# Nanobody design against a bacterial N-acetyltransferase domain-containing protein

A leucine at the start of a helical stretch near the N terminus is the landmark of this site on a bacterial N-acetyltransferase domain-containing protein. The binder is a 119-residue nanobody (VHH).

Target sequence: MLKIRPEALTDIPAIHHVHSLAFGRVNEADLVDALRRVGTLTISLVAVQAQRVVGHIAFSPVTIVSDTAAVEAIGLASMAVLPDYQRQGIGSQLVQAGLATCGKTR

Starting nanobody: QVQLVESGGGLVQAGGSLRLSCAASGYTSSINAMGWYRQAPGKERELVAGIEFDDGDIYYADSVKGRFTISRDNAKNTVYLQMNSLKPEDTAVYYCAAKVVNLYTRYYWGQGTQVTVSS

A model of the two together, with the target as the first chain:
């Protein structure tokens, strides 16, 4: 059964692995690590199946600048699902959980 | 609300040791993890060590493994960072952090304590 939960400190290597495999490069995995390192990984959810991290989604603060104002918001930083687990609705569930979290913040 | 108070920083020669402590107060039952971040001059703040409260799992940054030890006083909401074999590169303001996770990951920060390692 799929479980979506906040990351634990011990998930860090598995999260890096998921992004690296899904993108075929380390850039997105390294971004997530960098955001965690500076303390701006505001929303970080893992998808777990059979006690394995198979997916991850990350949100971080962004500043939206217009001609008259700067607005603080939360933006999607990266999302990934292990290749063997793709096209099973896991990515959609991660996005829905992440957006639901964003919609509840005031 | 969670309040964090650090202590134990100071000036020490390379090869020396310091022990930092952080006491948490307020709504401490909501804390999922506590740990230490540091910020050196001209650098971004980085996670140094952390401990998960539910299972006791511990994280260390590669740069401090084998030299630093994080521990928790089970009778108090206090965490410690024992810093051994200190190097000039460890010079930074050290911040205690508490991580609260419900819908959002939320960090609470102490005011920071200066650690200066002279060569």
């Amino acid at each position: 059964m799929l479980k979506i939960r906040p990351e634990a400190l011990t998930d860090i290597p598995a999260i890096h692995h998921v992004h690296s495999l899904a993108f075929g490069r380390v850039n997105e995995a390294d971004l997530v690590d960098a955001l965690r390192r500076v303390g701006t990984l505001t929303i970080s959810l893992v998808a777990v199946q059979a006690q394995r991290v198979v997916g991850h989604i990350a949100f971080s603060p962004v500043t939206i600048v217009s001609d008259t104002a700067a607005v603080e918001a939360i933006g999607l930083a990266s999302m990934a699902v292990l290749p063997d687990y793709q096209r099973q609705g896991i990515g959609s569930q991660l996005v829905q959980a992440g957006l639901a979290t964003c919609g509840k913040t005031r | 609300q969670v309040q964090l108070v650090e202590s134990g920083g100071g000036l020490v020669q390379a090869g020396g040791s310091l022990r930092l402590s952080c006491a948490a107060s307020g709504y401490t039952s909501s804390i999922n993890a506590m740990g230490w971040y540091r910020q050196a001059p001209g650098k971004e703040r980085e996670l140094v060590a952390g401990i998960e409260f539910d299972d006791g799992d511990i994280y260390y940054a590669d740069s401090v493994k084998g030299r630093f030890t994080i521990s928790r006083d089970n009778a108090k909401n206090t965490v410690y960072l024992q810093m051994n074999s200190l190097k000039p590169e460890d010079t930074a303001v050290y911040y205690c952090a508490a991580k609260v996770v419900n819908l959002y990951t939320r960090y609470y920060w102490g005011q920071g304590t200066q650690v200066t390692v002279s060569s």

All structures and binding effects here come from computational prediction, not experiment. Residues are numbered sequentially along each chain, without an antibody numbering scheme. Every mutation is in the nanobody, and each mutant is compared with the parent sequence, the best design up to that point.

## 1. N102→G

N102 lies in CDR3 and has no contacts to assign, since the starting nanobody cannot be placed reliably on the target. Glycine is predicted to improve binding greatly, and the mutant becomes the parent sequence. G102 makes no consistent target contact, so the benefit is probably indirect: glycine allows backbone angles that may help the loop fit.

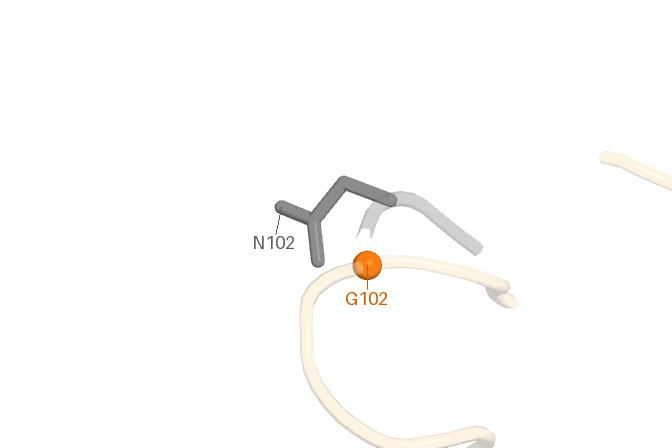
N102→G, with the old side chain in gray, the new residue in orange and no target residue (blue in the close-ups) near enough to draw. The close-ups each come from a single predicted structure, whose polar contacts are dashed; the description keeps to bonds found in a majority of the models.

## 2. V101→I and Y107→M

In CDR3, V101 rests against target P6 and Y107 against target G39. Computed binding goes down sharply. The mutant has no dependable pose, and either the added bulk at 101 or the missing ring at 107 could be responsible.

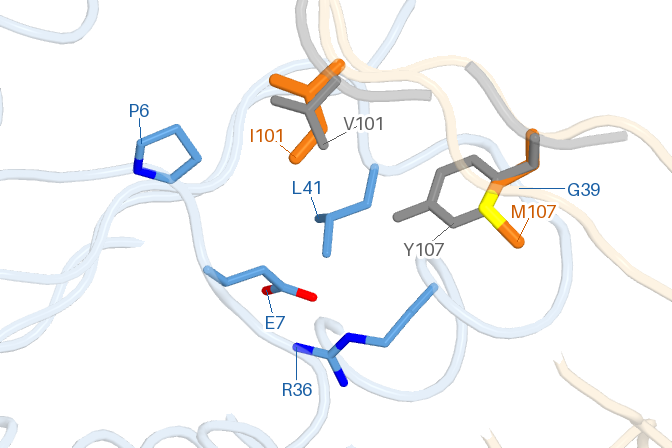
V101→I and Y107→M with target P6, E7, R36, G39 and L41.

## 3. A33→G

The methyl group of A33, in CDR1, meets target L9. Removing it is predicted to weaken binding severely. The complex becomes uncertain, perhaps because glycine both gives up a hydrophobic contact and loosens the backbone.

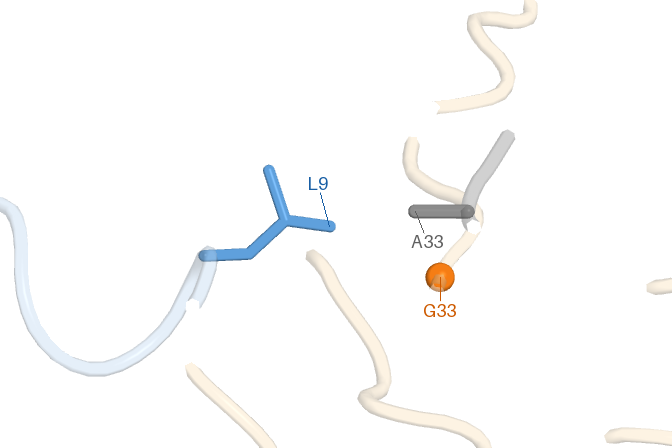
A33→G beside target L9.

## 4. L103→I

L103 of CDR3 lies against the target's helical K104 and T105. The isoleucine mutant is a poorer predicted binder. It keeps the contact with target T105 but loses K104, suggesting that branching nearer the backbone shortens its reach in this parent sequence.

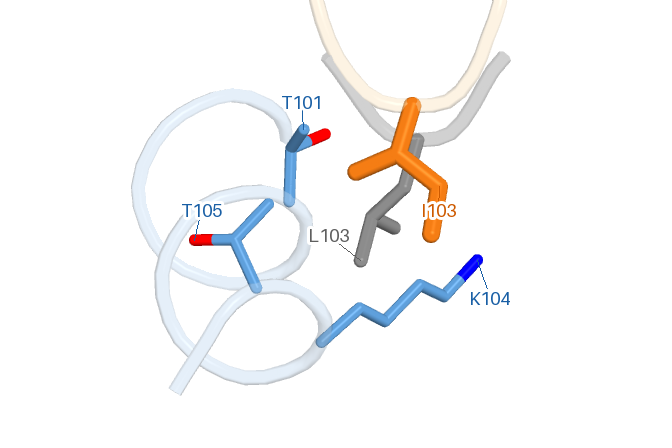
L103→I with target T101, K104 and T105.

## 5. D57→N and Y59→S

Both positions are in CDR2, where D57 grazes target T10 and Y59 covers target L9 and P13. Together the mutations are predicted to impair binding heavily, and no reliable pose remains. Losing the broad tyrosine ring is a plausible cause, though the lost charge at 57 may also matter.

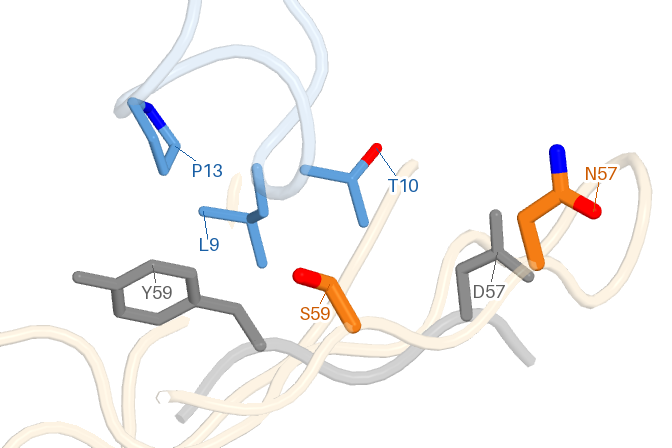
D57→N and Y59→S with target L9, T10 and P13.

## 6. V101→M

V101 contacts target P6, a strand residue. With methionine here, computed binding goes down. M101 still meets P6, so the longer, more flexible side chain apparently gains nothing over compact valine.

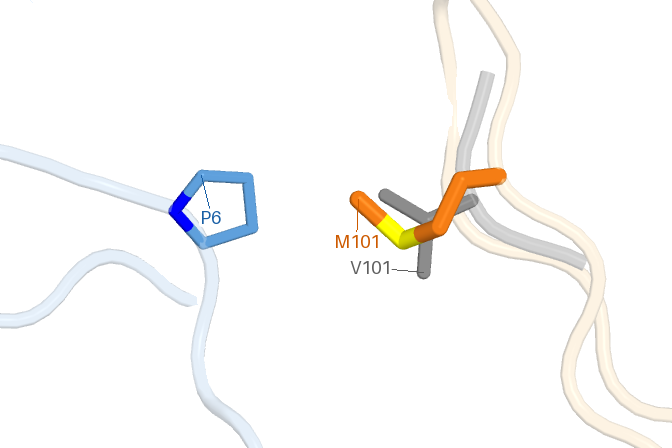
V101→M beside target P6.

## 7. A33→G and Y104→F

A33 touches target L9, while Y104 of CDR3 sits against target T42, I43, I74 and T105 and hydrogen-bonds to that last threonine. This mutant is a far poorer predicted binder, with no settled position on the target. A33→G had that effect alone, so little can be learned about phenylalanine here.

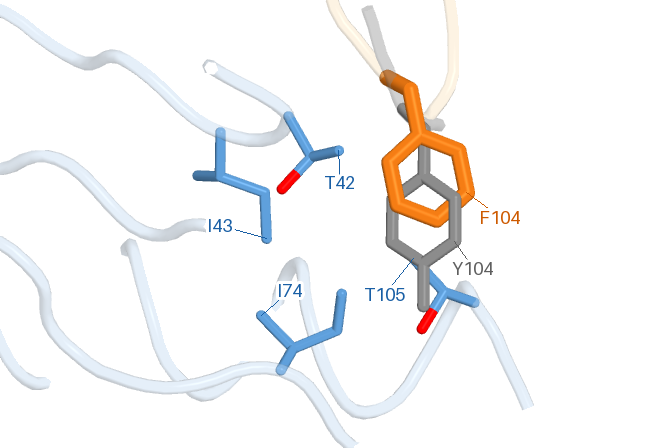
The Y104→F mutation with target T42, I43, I74 and T105.

## 8. Y59→F and Y107→H

Y59 leans on target L9 and P13, and Y107 on target G39. Replacing both tyrosines is predicted to weaken binding greatly. The pose can no longer be trusted. Keeping aromatic rings is evidently not enough, but the missing hydroxyl at 59 cannot be separated from the smaller, more polar ring at 107.

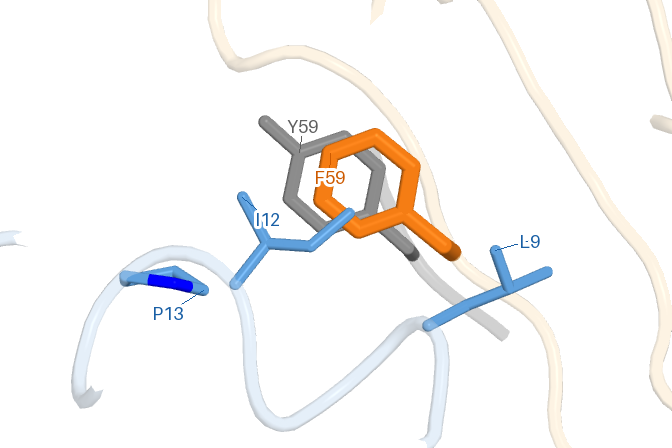
The Y59→F mutation with target L9, I12 and P13.

## 9. E52→F

E52 in CDR2 contacts target A8 and L9 and hydrogen-bonds to the L9 backbone. Computed binding drops steeply, and the mutant finds no convincing pose. A carboxylate suits the free backbone NH groups typical of a helix's first turn, which phenylalanine probably leaves unsatisfied.

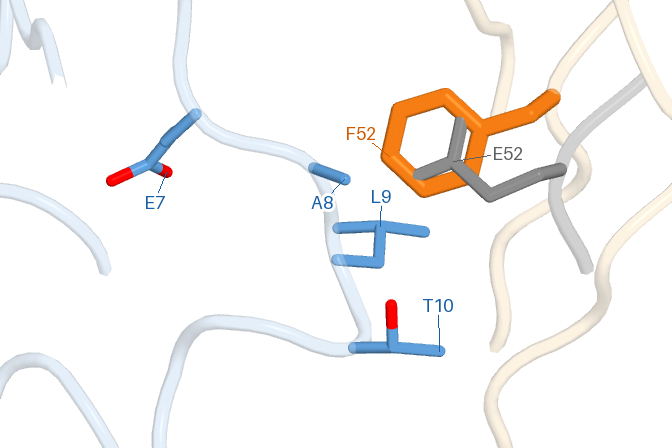
E52→F with target E7, A8, L9 and T10.

## 10. K99→L

K99, near the start of CDR3, only brushes target E7, A8 and L9. Leucine is predicted to strengthen binding, and this mutant becomes the parent sequence.

L99 nestles against target A8 and L9, nonpolar residues that likely suit it better than a charged lysine. The surrounding interface shifts too. Framework L47 gains contact with target L9, and E52 adds hydrogen bonds to the backbone and side chain of target T10. Meanwhile E52 and Y59 stop pressing against L9, and Y107 leaves target G39.

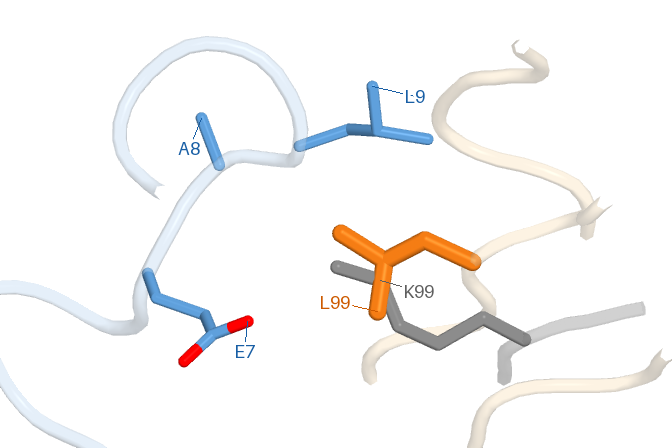
K99→L with target E7, A8 and L9.

## 11. I58→D

I58 in CDR2 makes only glancing contact with target T10. Aspartate is predicted to impair binding. D58 touches T10 just as lightly, so the contacts do not explain the loss.

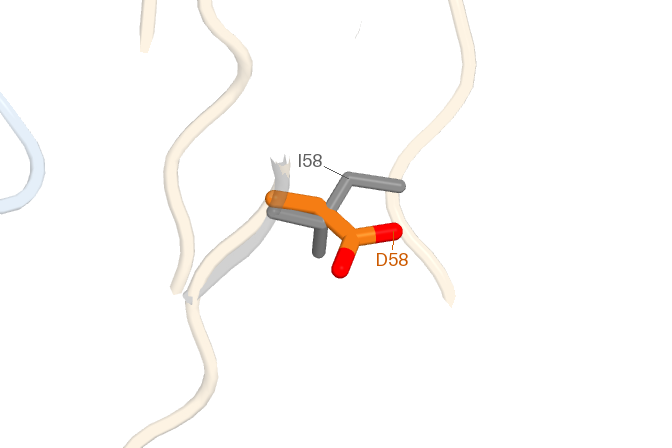
I58→D, with no target residue near enough to draw.

## 12. E52→M

E52 now lies against target A8 and T10, hydrogen-bonding to the backbone of L9 and T10 and to the T10 side chain. The result is a much poorer predicted binder that cannot be placed with confidence. Methionine is close to glutamate in size, so its failure alongside phenylalanine's points to a need for hydrogen-bond acceptors.

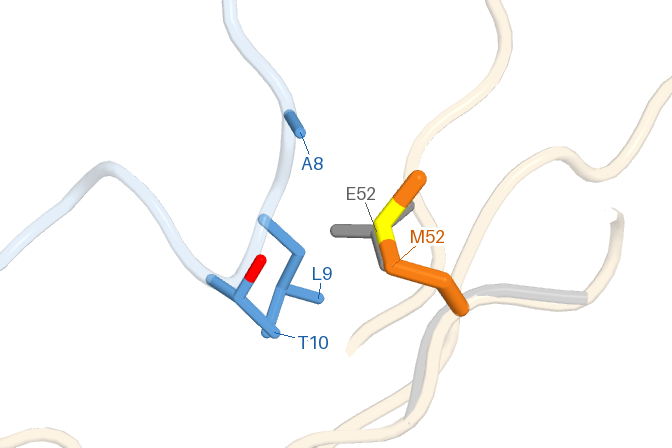
E52→M laid onto the parent sequence's pose, with target A8, L9 and T10.

## 13. G50→T

G50, at the start of CDR2, is just within reach of target L9 and T10. Computed binding falls a long way with threonine, and the pose becomes unreliable. A branched side chain may take up room that the target's helix needs.

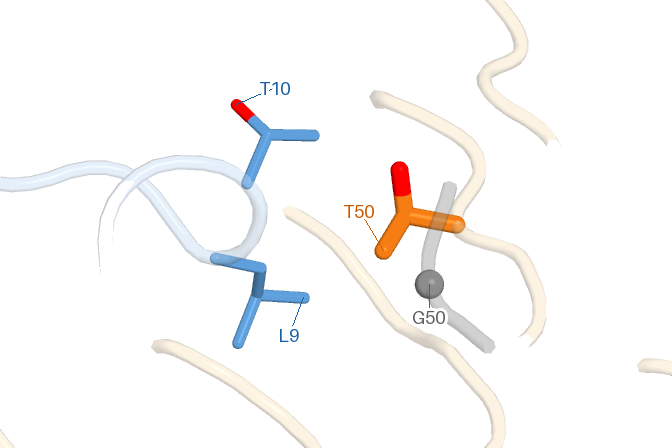
G50→T with target L9 and T10.

## 14. V101→I

V101 still rests on target P6, and this time isoleucine is the only mutation. It is predicted to weaken binding. I101 keeps the P6 contact, as methionine did earlier, so this spot seems to gain nothing from a side chain larger than valine.

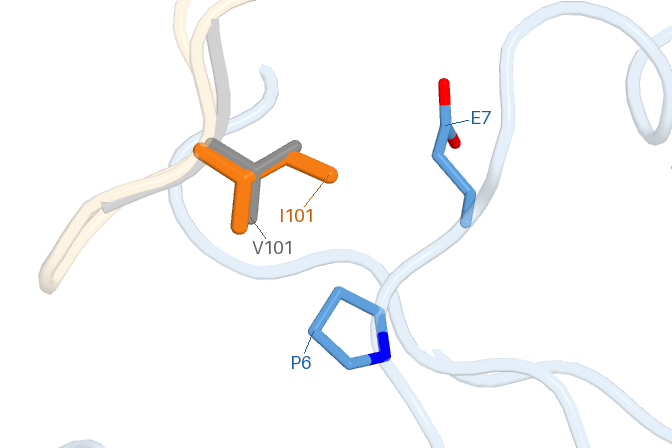
V101→I with target P6 and E7.

## 15. Y59→R

Y59 now lies across target T10 and P13. Arginine is predicted to impair binding severely. R59 reaches the same residues, but framework L47 loses target L9, and framework W109 loses both its contact with target R37 and its hydrogen bond to that residue's backbone. The tyrosine may help hold the whole nanobody in an orientation that flexible, charged arginine does not support.

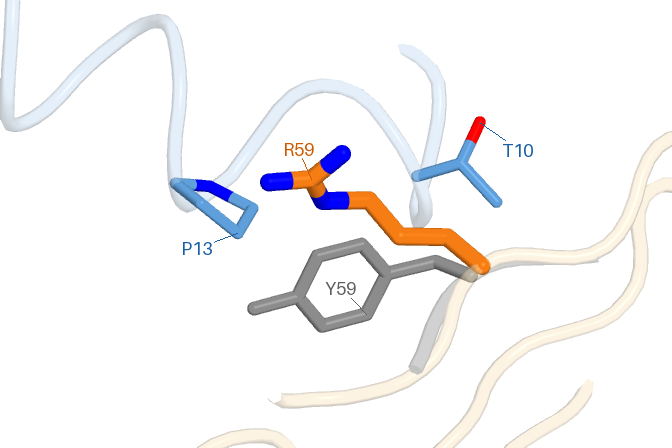
Y59→R with target T10 and P13.

## 16. L103→I and Y104→F

L103 contacts target K104 and T105. Y104 sits against target T42, I43, I74 and T105, with a hydrogen bond to T105. The double mutant is a better predicted binder and becomes the parent sequence.

I103 only skims target T101, K104 and T105, while F104 keeps the tyrosine's neighbors without the hydrogen bond. A fully nonpolar ring may suit the two target isoleucines. L103→I alone lowered computed binding, which hints that phenylalanine supplies the gain, but that was in an earlier parent sequence and neither mutation is isolated here.

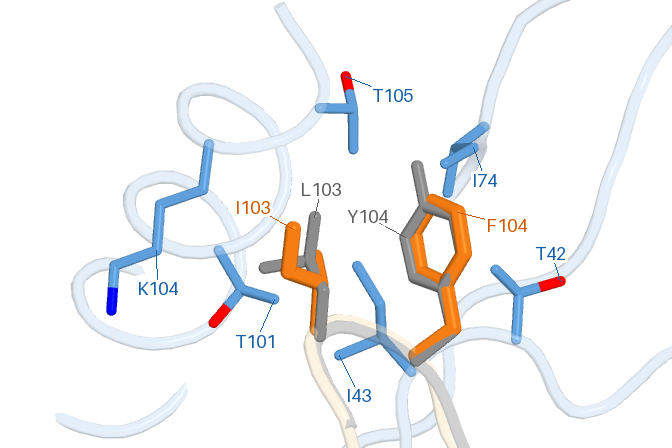
L103→I and Y104→F with target T42, I43, I74, T101, K104 and T105.

## 17. L99→M

L99 fits against target A8 and L9. Computed binding goes down substantially with methionine. M99 keeps those contacts and adds target E7, but L47 loses target L9. As with the original lysine, a long, unbranched side chain seems less able than leucine to support close packing around L9.

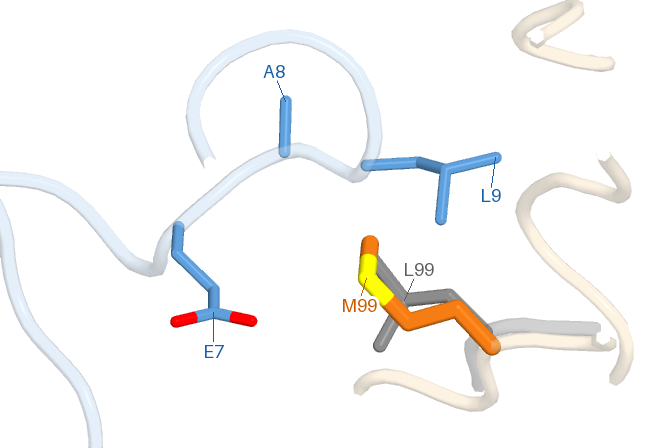
L99→M with target E7, A8 and L9.

## 18. I103→P and F104→Y

I103 lightly touches target T101, K104 and T105, and F104 rests on target T42, I43, I74 and T105. The pair is predicted to weaken binding greatly.

P103 grazes only target T101, and Y104 regains the hydrogen bond to target T105 but loses I74. A new salt bridge between framework E44 and target R37 does not make up the difference. Proline may distort the loop or the hydroxyl may displace the ring, and the two effects cannot be separated.

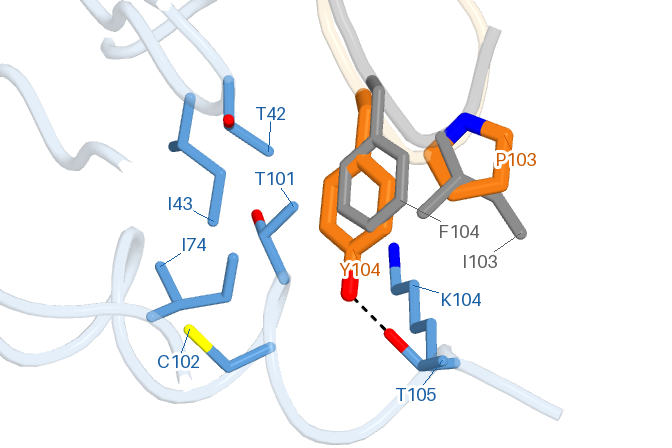
I103→P and F104→Y with target T42, I43, I74, T101, C102, K104 and T105.

## Final design

The best design is mutant 16, carrying K99→L, N102→G, L103→I and Y104→F. It is a far better predicted binder than the starting nanobody, although its modelled interface is only moderately confident.

Final sequence: QVQLVESGGGLVQAGGSLRLSCAASGYTSSINAMGWYRQAPGKERELVAGIEFDDGDIYYADSVKGRFTISRDNAKNTVYLQMNSLKPEDTAVYYCAALVVGIFTRYYWGQGTQVTVSS

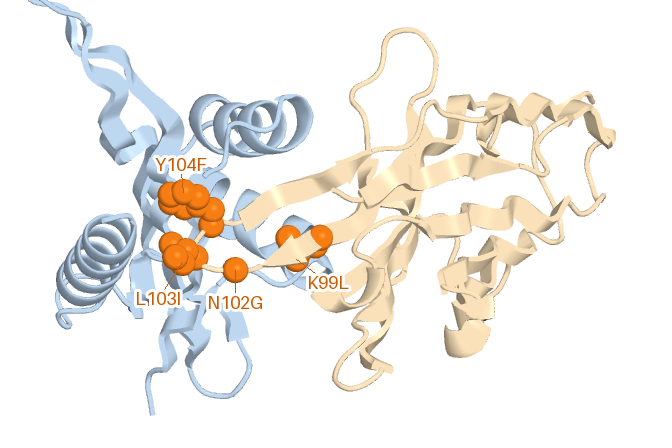
The final complex, with the target in pale blue, the nanobody in pale orange and side chains that differ from the start as orange spheres.

## What the target wants from a binder

The predictions favor a close-fitting hydrophobic surround for target L9, supplied by nanobody A33, L47 and L99. Beside it they favor glutamate at 52 to hydrogen-bond with the start of the target's helix, glycine at 50, and tyrosine at 59 over target T10 and P13.

In CDR3 they favor compact valine at 101 against target P6 and glycine at 102. Phenylalanine at 104, paired with isoleucine at 103, suits the patch formed by target T42, I43, I74 and T105. Nanobody T105 adds a backbone-to-backbone hydrogen bond with target T42, and Y107 hydrogen-bonds to target E7 while contacting I12 and R36. Framework R45 and W109 flank target R37, and E44 sits near the like charge of target D30, a possible liability left untested.

The predictions disfavor glycine at 33, threonine at 50, nonpolar replacements at 52, aspartate at 58, arginine at 59, lysine or methionine at 99, and larger side chains at 101. Proline at 103 and replacements for Y107 also fare badly, though only in combination with other mutations.